Substitutions in a nanobody against ribonuclease VapC

The starting design is a nanobody (VHH) modelled against a largely helical face of ribonuclease VapC from candidate division MSBL1. All structures and binding outcomes here are in silico predictions, not measurements.

Target: MVLVDTTFIIDVMKRVPEAIDKAEELERSSEETRIPTPVIFELCEGIERSDHPIEKWEKVMRVLASFLEAPLNSKHAREAGRKSGRLIREGKALDPINVLIGGMATAEGEFLVTRDGDFERIPGVKVEGY

Starting nanobody: QVQLVESGGGVVQAGGSLRLSCAASGSTSNILIAAWYRQAPGNVRRLVAAIDYANGVTNYEDSVRGRFTISRDNAENTVSLQMNSLKPEDTAIYYCNVLRRSPRNRGLGASWGQGTQVTVSS

A model of the two together, with the target as the first chain:
């Protein structure tokens, strides 16, 4: 199983060739993909802030319907909270949503498909770029 | 899996027309979006036109708007690109692509065609 993040979903919807290639690769490997519920939060927030939210909602909902979800749970929150607290103490604070997603990936021992370089700065996160 | 075969490329004089066709076979009922991309020598692959399978809405690169038309034929499982008023700048390898739901990995899948050359001479 792999987790996918917000950057991957957006790049696929924008038809970015590298993201399309990654989607083809993931299907060829038959590796199950899941979308973390914090990613759904980011997508919904971004759509509501946009110029054409109704049109974007319809398209995003059809894309999200293709995925199984990975719900954030207490195990994930504990892992992410410890990572976030350490990063803050070290002066290396990152966006809390990214640290939640990274904590989920680390807690489950799963790769995260992303283009966001910040995930490489979260200890223990295994990144599958594109 | 979906396999894509492009056809209709060739050499044409500036101002002429070509119709590209992309035949899809396999698990075609899950297609979300079909698109044509092009890649000129020394450049990156760029989106030309796309069609949404849910509502038929089309989108075009600005340089081709009004000259190119993307369409689909569900009975034939084909996606076509009608290219009118061709310019030398349209010279490229044209690729068909589909984005679809994939039960195999519980997410998205994609397929690319192998490409068809379009050459517009002045």
């Amino acid at each position: 199983m792999v987790l996918v993040d917000t950057t991957f979903i957006i790049d696929v919807m924008k038809r970015v060739p590298e993201a399309i290639d990654k989607a083809e690769e993931l299907e060829r490997s038959s590796e199950e993909t899941r979308i973390p519920t914090p990613v759904i939060f980011e997508l919904c927030e971004g759509i509501e802030r946009s110029d054409h939210p109704i049109e974007k909602w319809e398209k995003v909902m059809r894309v999200l319907a293709s995925f199984l979800e990975a719900p954030l749970n207490s195990k994930h929150a504990r892992e992410a909270g410890r990572k976030s607290g350490r990063l803050i103490r070290e002066g290396k604070a990152l966006d809390p949503i990214n640290v939640l997603i990274g904590g989920m990936a680390t807690a489950e021992g799963e790769f995260l498909v992303t283009r966001d370089g910040d995930f490489e700065r979260i200890p223990g996160v295994k990144v599958e770029g594109y | 899996q979906v396999q894509l075969v492009e056809s209709g490329g060739g050499v044409v004089q500036a101002g002429g027309s070509l119709r590209l066709s992309c035949a899809a076979s396999g698990s075609t009922s899950n297609i979300l979006i079909a698109a044509w991309y092009r890649q000129a020598p020394g450049n990156v692959r760029r989106l030309v036109a796309a069609i949404d399978y849910a509502n038929g809405v089309t989108n075009y690169e600005d340089s081709v708007r009004g000259r190119f038309t993307i369409s689909r034929d569900n009975a034939e499982n084909t996606v076509s690109l009608q290219m009118n008023s061709l310019k030398p700048e349209d010279t490229a390898i044209y690729y068909c692509n589909v984005l679809r739901r994939s039960p195999r990995n519980r997410g998205l899948g994609a397929s690319w065609g192998q490409g068809t050359q379009v050459t517009v001479s002045s």

Numbering is sequential along each chain, with no antibody scheme. CDR3 supplies most contacts: its R100, S102, R104 and N105 gather around target E27, its backbone hydrogen bonds to target T33 and S66, and its L108 rests against target S66 and F67. Binder I33, Y37 and L47 surround target R15, while D52 in CDR2 pairs with target R62. Framework W112 covers target P17 and I20.

1. I33->E, in CDR1, is predicted to improve binding. Isoleucine only lies against target R15, whereas glutamate forms a salt bridge with it, and the matched charge probably explains the gain. This becomes the working design.

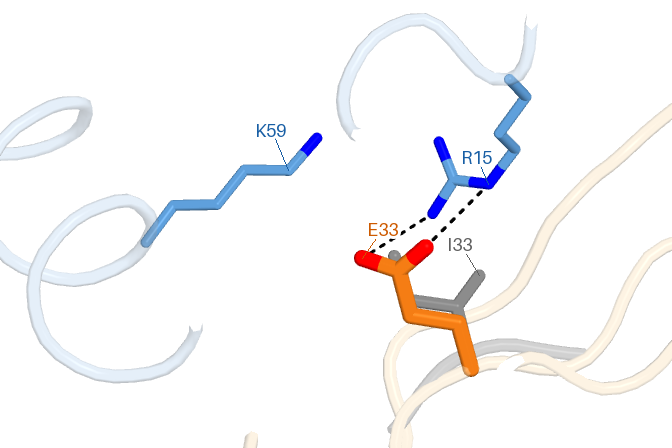
I33->E beside target R15 and K59, with the old side chain gray, the new one orange and target residues blue. Here and below, any dashes link polar atoms that lie close in one sampled model; the description keeps to bonds found in a majority of the models.

2. R101->H with G109->M makes the modelled interaction much weaker. Histidine keeps the contact with target S66, adds a hydrogen bond to it and reaches target R62. Methionine leans on target E27, which glycine only grazes. These added contacts do not explain the loss, and the pair is dropped.

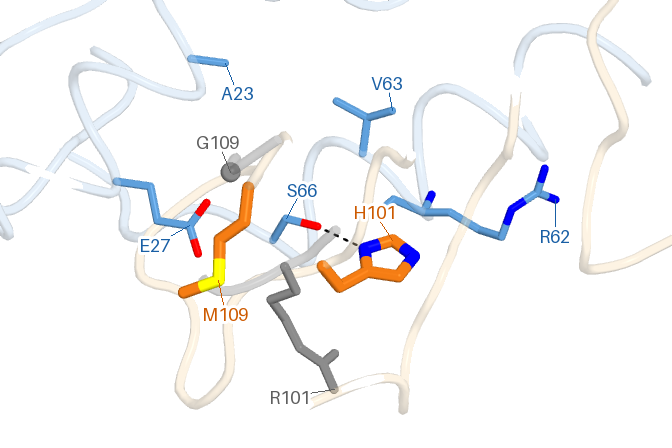
R101->H and G109->M with target A23, E27, R62, V63 and S66.

3. A35->Y with A110->H is predicted to impair binding severely. Binder A35 sits at the edge of target R15 and A110 lies against target E24, but the variant cannot be placed reliably. Rings may be too bulky here, though neither substitution is tested alone. Both alanines stay.

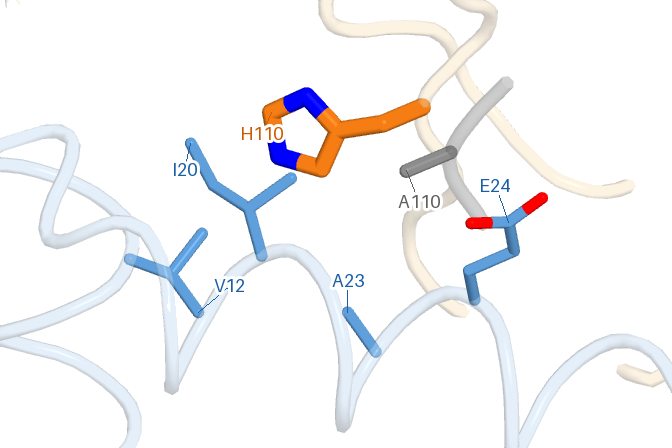
A110->H near target V12, I20, A23 and E24.

4. With A110->K alone, the modelled interaction gets far weaker. Lysine might seem a natural partner for target E24, which the alanine touches, yet no dependable binding pose emerges. Space against this helix probably matters more than charge, and alanine is retained.

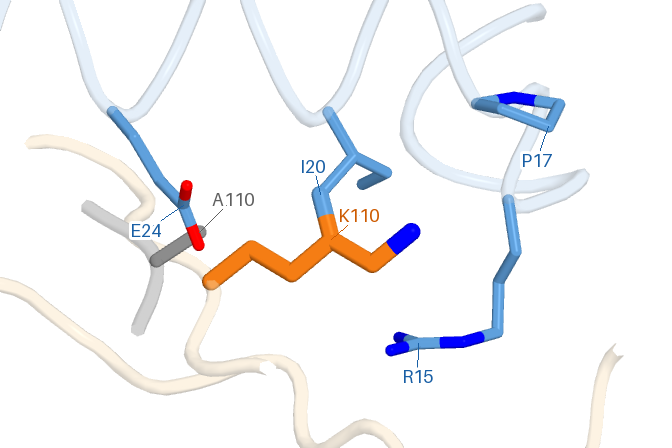
A110->K with target R15, P17, I20 and E24.

5. G107->E is predicted to impair binding greatly. Glycine makes a backbone hydrogen bond with target S66, while the glutamate variant has no trustworthy pose. The loop may need glycine's small size or flexibility, and the working design is unchanged.

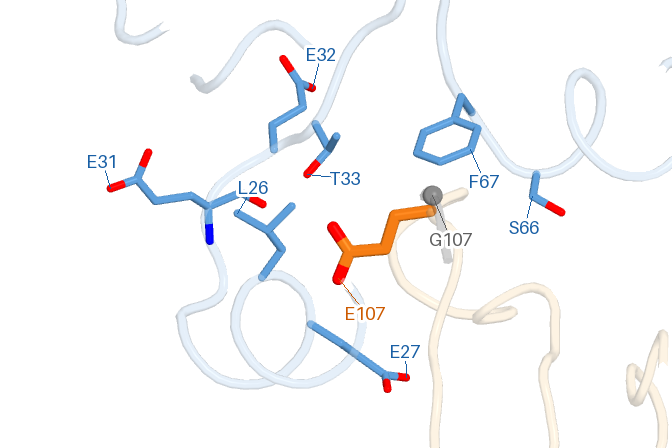
G107->E among target L26, E27, E31, E32, T33, S66 and F67.

6. N105->T strengthens the modelled interaction. In the working design, asparagine rests on target S30. Threonine touches both S30 and E31 and pairs its backbone with that of target T33, while binder R104 gains a hydrogen bond to the backbone of target E27. The branched side chain may steady an extended stretch of CDR3, and it is carried forward.

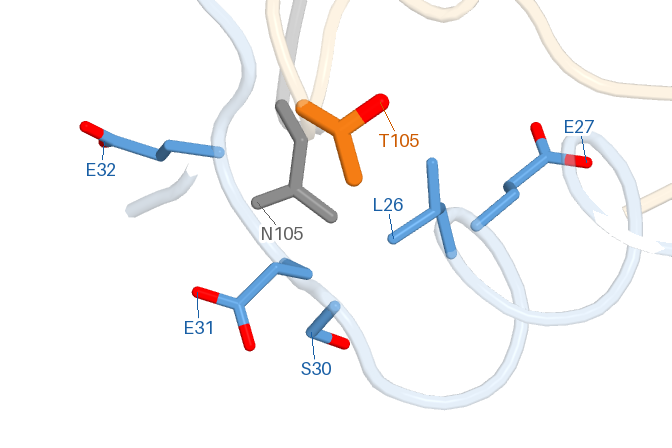
N105->T beside target L26, E27, S30, E31 and E32.

7. G109->Y with A110->N leaves the modelled interaction much weaker. The original small residues face target A23, E24 and E27, and their replacements give no convincing pose. Crowding against the helix would fit the earlier losses involving these positions, although the two effects cannot be separated. Neither is kept.

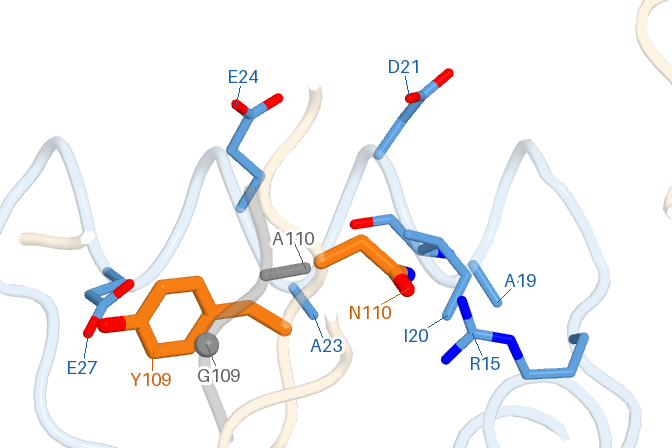
G109->Y and A110->N, laid onto the earlier design's pose, near target I20, A23, E24 and E27.

8. S102->N is predicted to impair binding. Serine nestles against target E27 and hydrogen bonds to it, whereas the longer asparagine hardly engages it. A new bond from the binder's A110 backbone to E27 apparently does not compensate, so serine stays.

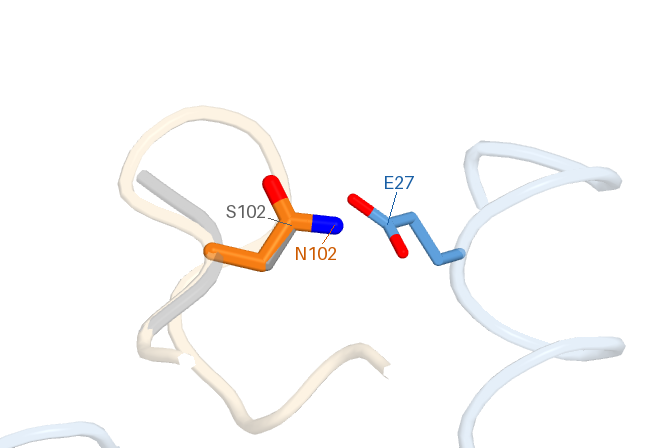
S102->N beside target E27.

9. G107->R weakens the modelled interaction sharply and is discarded. Arginine hydrogen bonds to the backbone of target L26 and E31, and the backbone pairing with target S66 passes to binder L108. Meanwhile, binder S102 and R104 lose their bonds to target E27. Since both charges fare badly at 107, a large side chain probably disturbs the loop's fit.

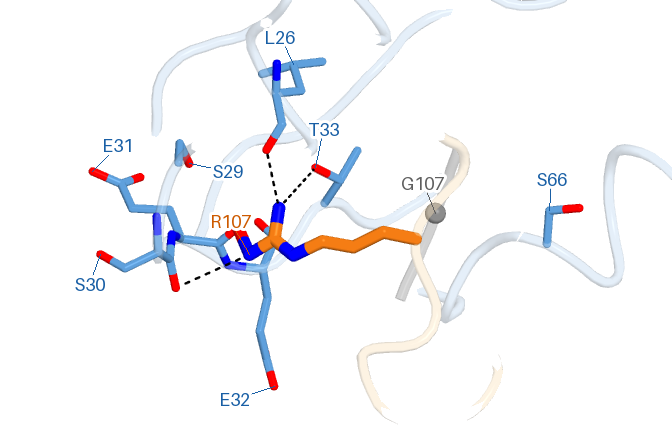
G107->R with target L26, S30, E31, T33 and S66.

10. D52->V leaves predicted binding about the same. The salt bridge to target R62 gives way to a glancing contact, which suggests that this ion pair contributes little overall, perhaps because water competes for it. The working design keeps aspartate.

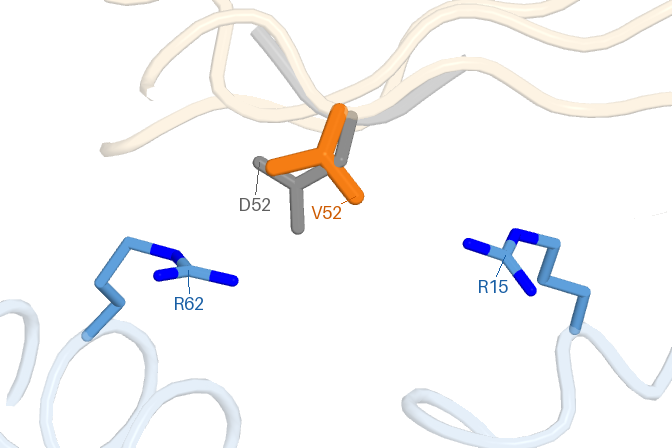
D52->V near target R15 and R62.

11. L108->H is predicted to impair binding. Leucine sits against the nonpolar target residues V12 and F67. Histidine keeps F67, trades V12 for V63 and hydrogen bonds to target S66. A polar ring seems less suited to this greasy patch, so leucine remains.

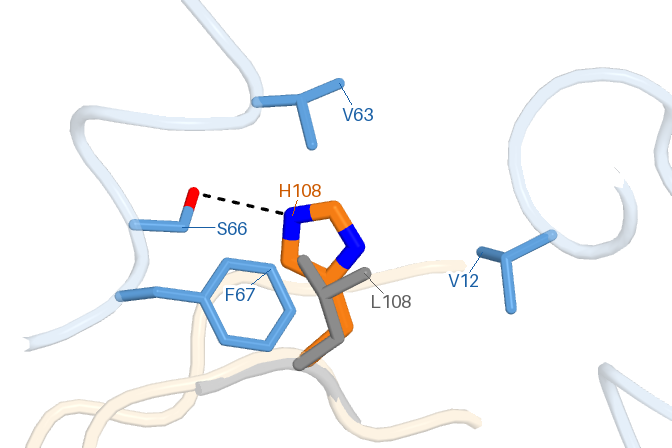
L108->H among target V12, V63, S66 and F67.

12. With L32->H and A35->N, the modelled interaction gets far weaker. Binder position 32 loses its faint touch on target S66, while asparagine gains a hydrogen bond to target R15. Farther off, binder L99 shifts from target V12 to I20, and CDR3 loses hydrogen bonds to target S30 and T33. Those losses may outweigh the new bond, and the pair is set aside.

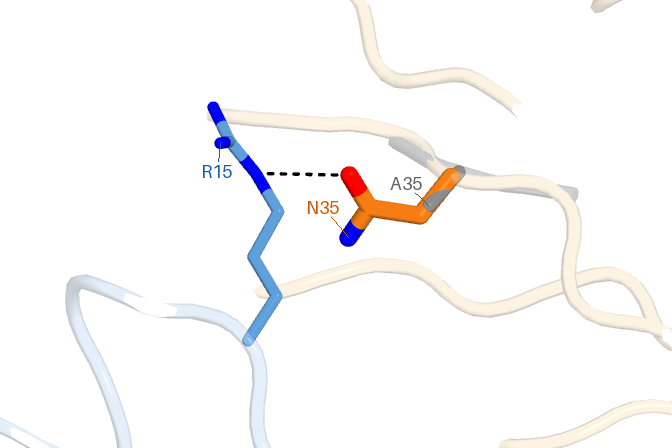
A35->N beside target R15.

13. T105->K makes the modelled interaction weaker. Threonine lies along target S30, E31 and T33, but lysine contacts target L68 and pairs with its backbone instead. Binder R104 loses its bonds to target E27 and S30, and R106 comes off L68. The loop appears to settle less favorably, so threonine stays.

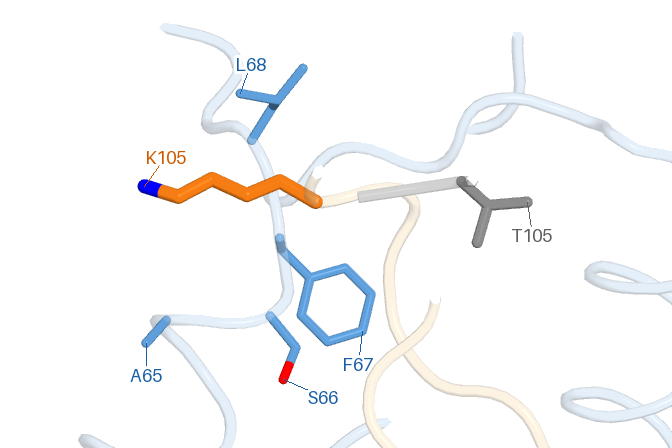
T105->K, with the old binder laid onto the new pose, near target A65, S66, F67 and L68.

14. R100->F with R106->G is predicted to improve binding. Phenylalanine lies against target E27 in place of a salt bridge. Binder position 106 exchanges a hydrogen bond to target T33 and packing against L68 for backbone pairing with L68. The binder's T105 backbone also bonds to target R34, while its Q1 and A110 reach target E27 and A23, respectively. Glycine may let the loop fit more closely, but the credit belongs to the pair, and both enter the working design.

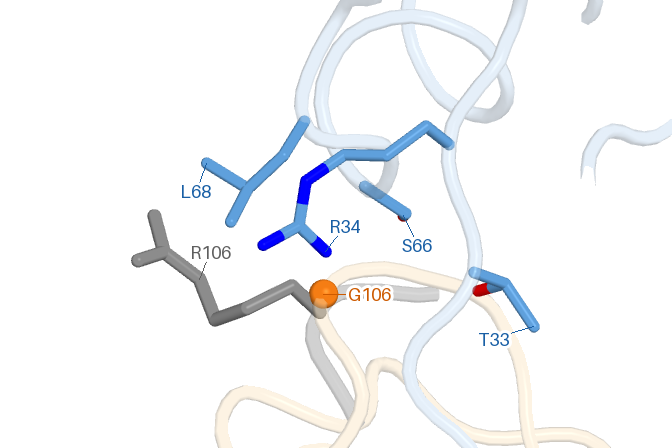
R106->G with target T33, R34, S66 and L68.

15. F100->V leaves the modelled interaction essentially unchanged. Valine scarcely reaches target E27, and nearby contacts reshuffle: binder S102 loses its hydrogen bond to E27 as R104 gains one to that residue's backbone. The aromatic ring therefore seems dispensable, though the working design retains it.

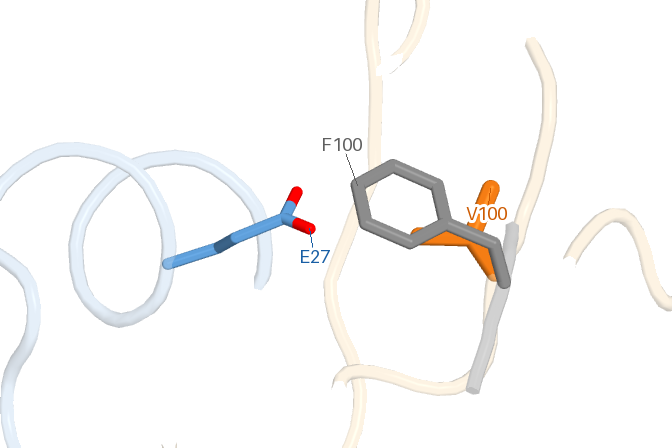
F100->V beside target E27.

16. L108->T is predicted to impair binding and is not adopted. Threonine still touches target F67 and turns leucine's contact with target S66 into a hydrogen bond. As with histidine, a polar bond apparently cannot replace leucine's nonpolar bulk.

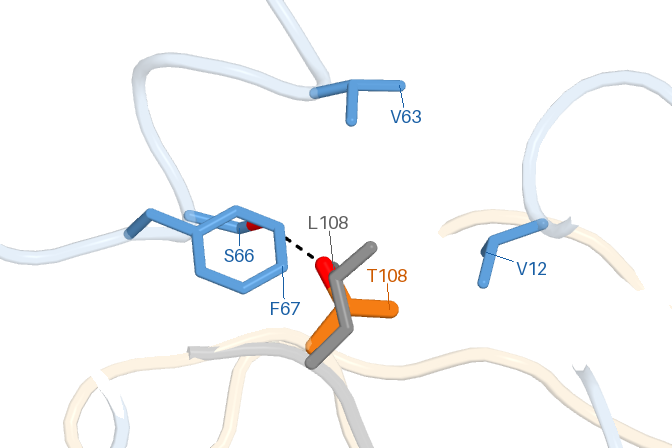
L108->T among target V12, V63, S66 and F67.

The best design comes from step 14 and carries I33->E, R100->F, N105->T and R106->G. It has a confidently modelled interface and is predicted to bind far better than the start.

Final nanobody: QVQLVESGGGVVQAGGSLRLSCAASGSTSNILEAAWYRQAPGNVRRLVAAIDYANGVTNYEDSVRGRFTISRDNAENTVSLQMNSLKPEDTAIYYCNVLFRSPRTGGLGASWGQGTQVTVSS

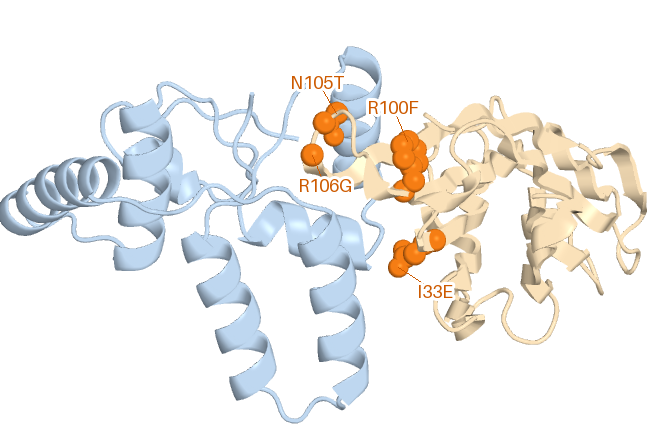
The final complex, with the target pale blue, the binder pale orange and side chains that differ from the start as orange spheres.

Against this target, the predictions favor an acidic residue at binder position 33, where glutamate ends up bridging target R15 and K59. They also favor a CDR3 that engages target T33, R34 and L68 through its backbone, with threonine at 105 and glycines at 106 and 107, although G106 is only tested alongside another substitution. Binder position 102 suits a small hydrogen bond donor facing target E27, and 108 suits nonpolar leucine beside target F67. Positions 52 and 100 are more forgiving, each accepting valine.

The predictions disfavor large side chains at binder positions 107 and 110, polar ones at 108, and lysine at 105. Enlarging 35 or 109 also looks risky, though that evidence comes only from paired substitutions. An extra hydrogen bond is a poor trade in these models when it comes with a disturbed CDR3.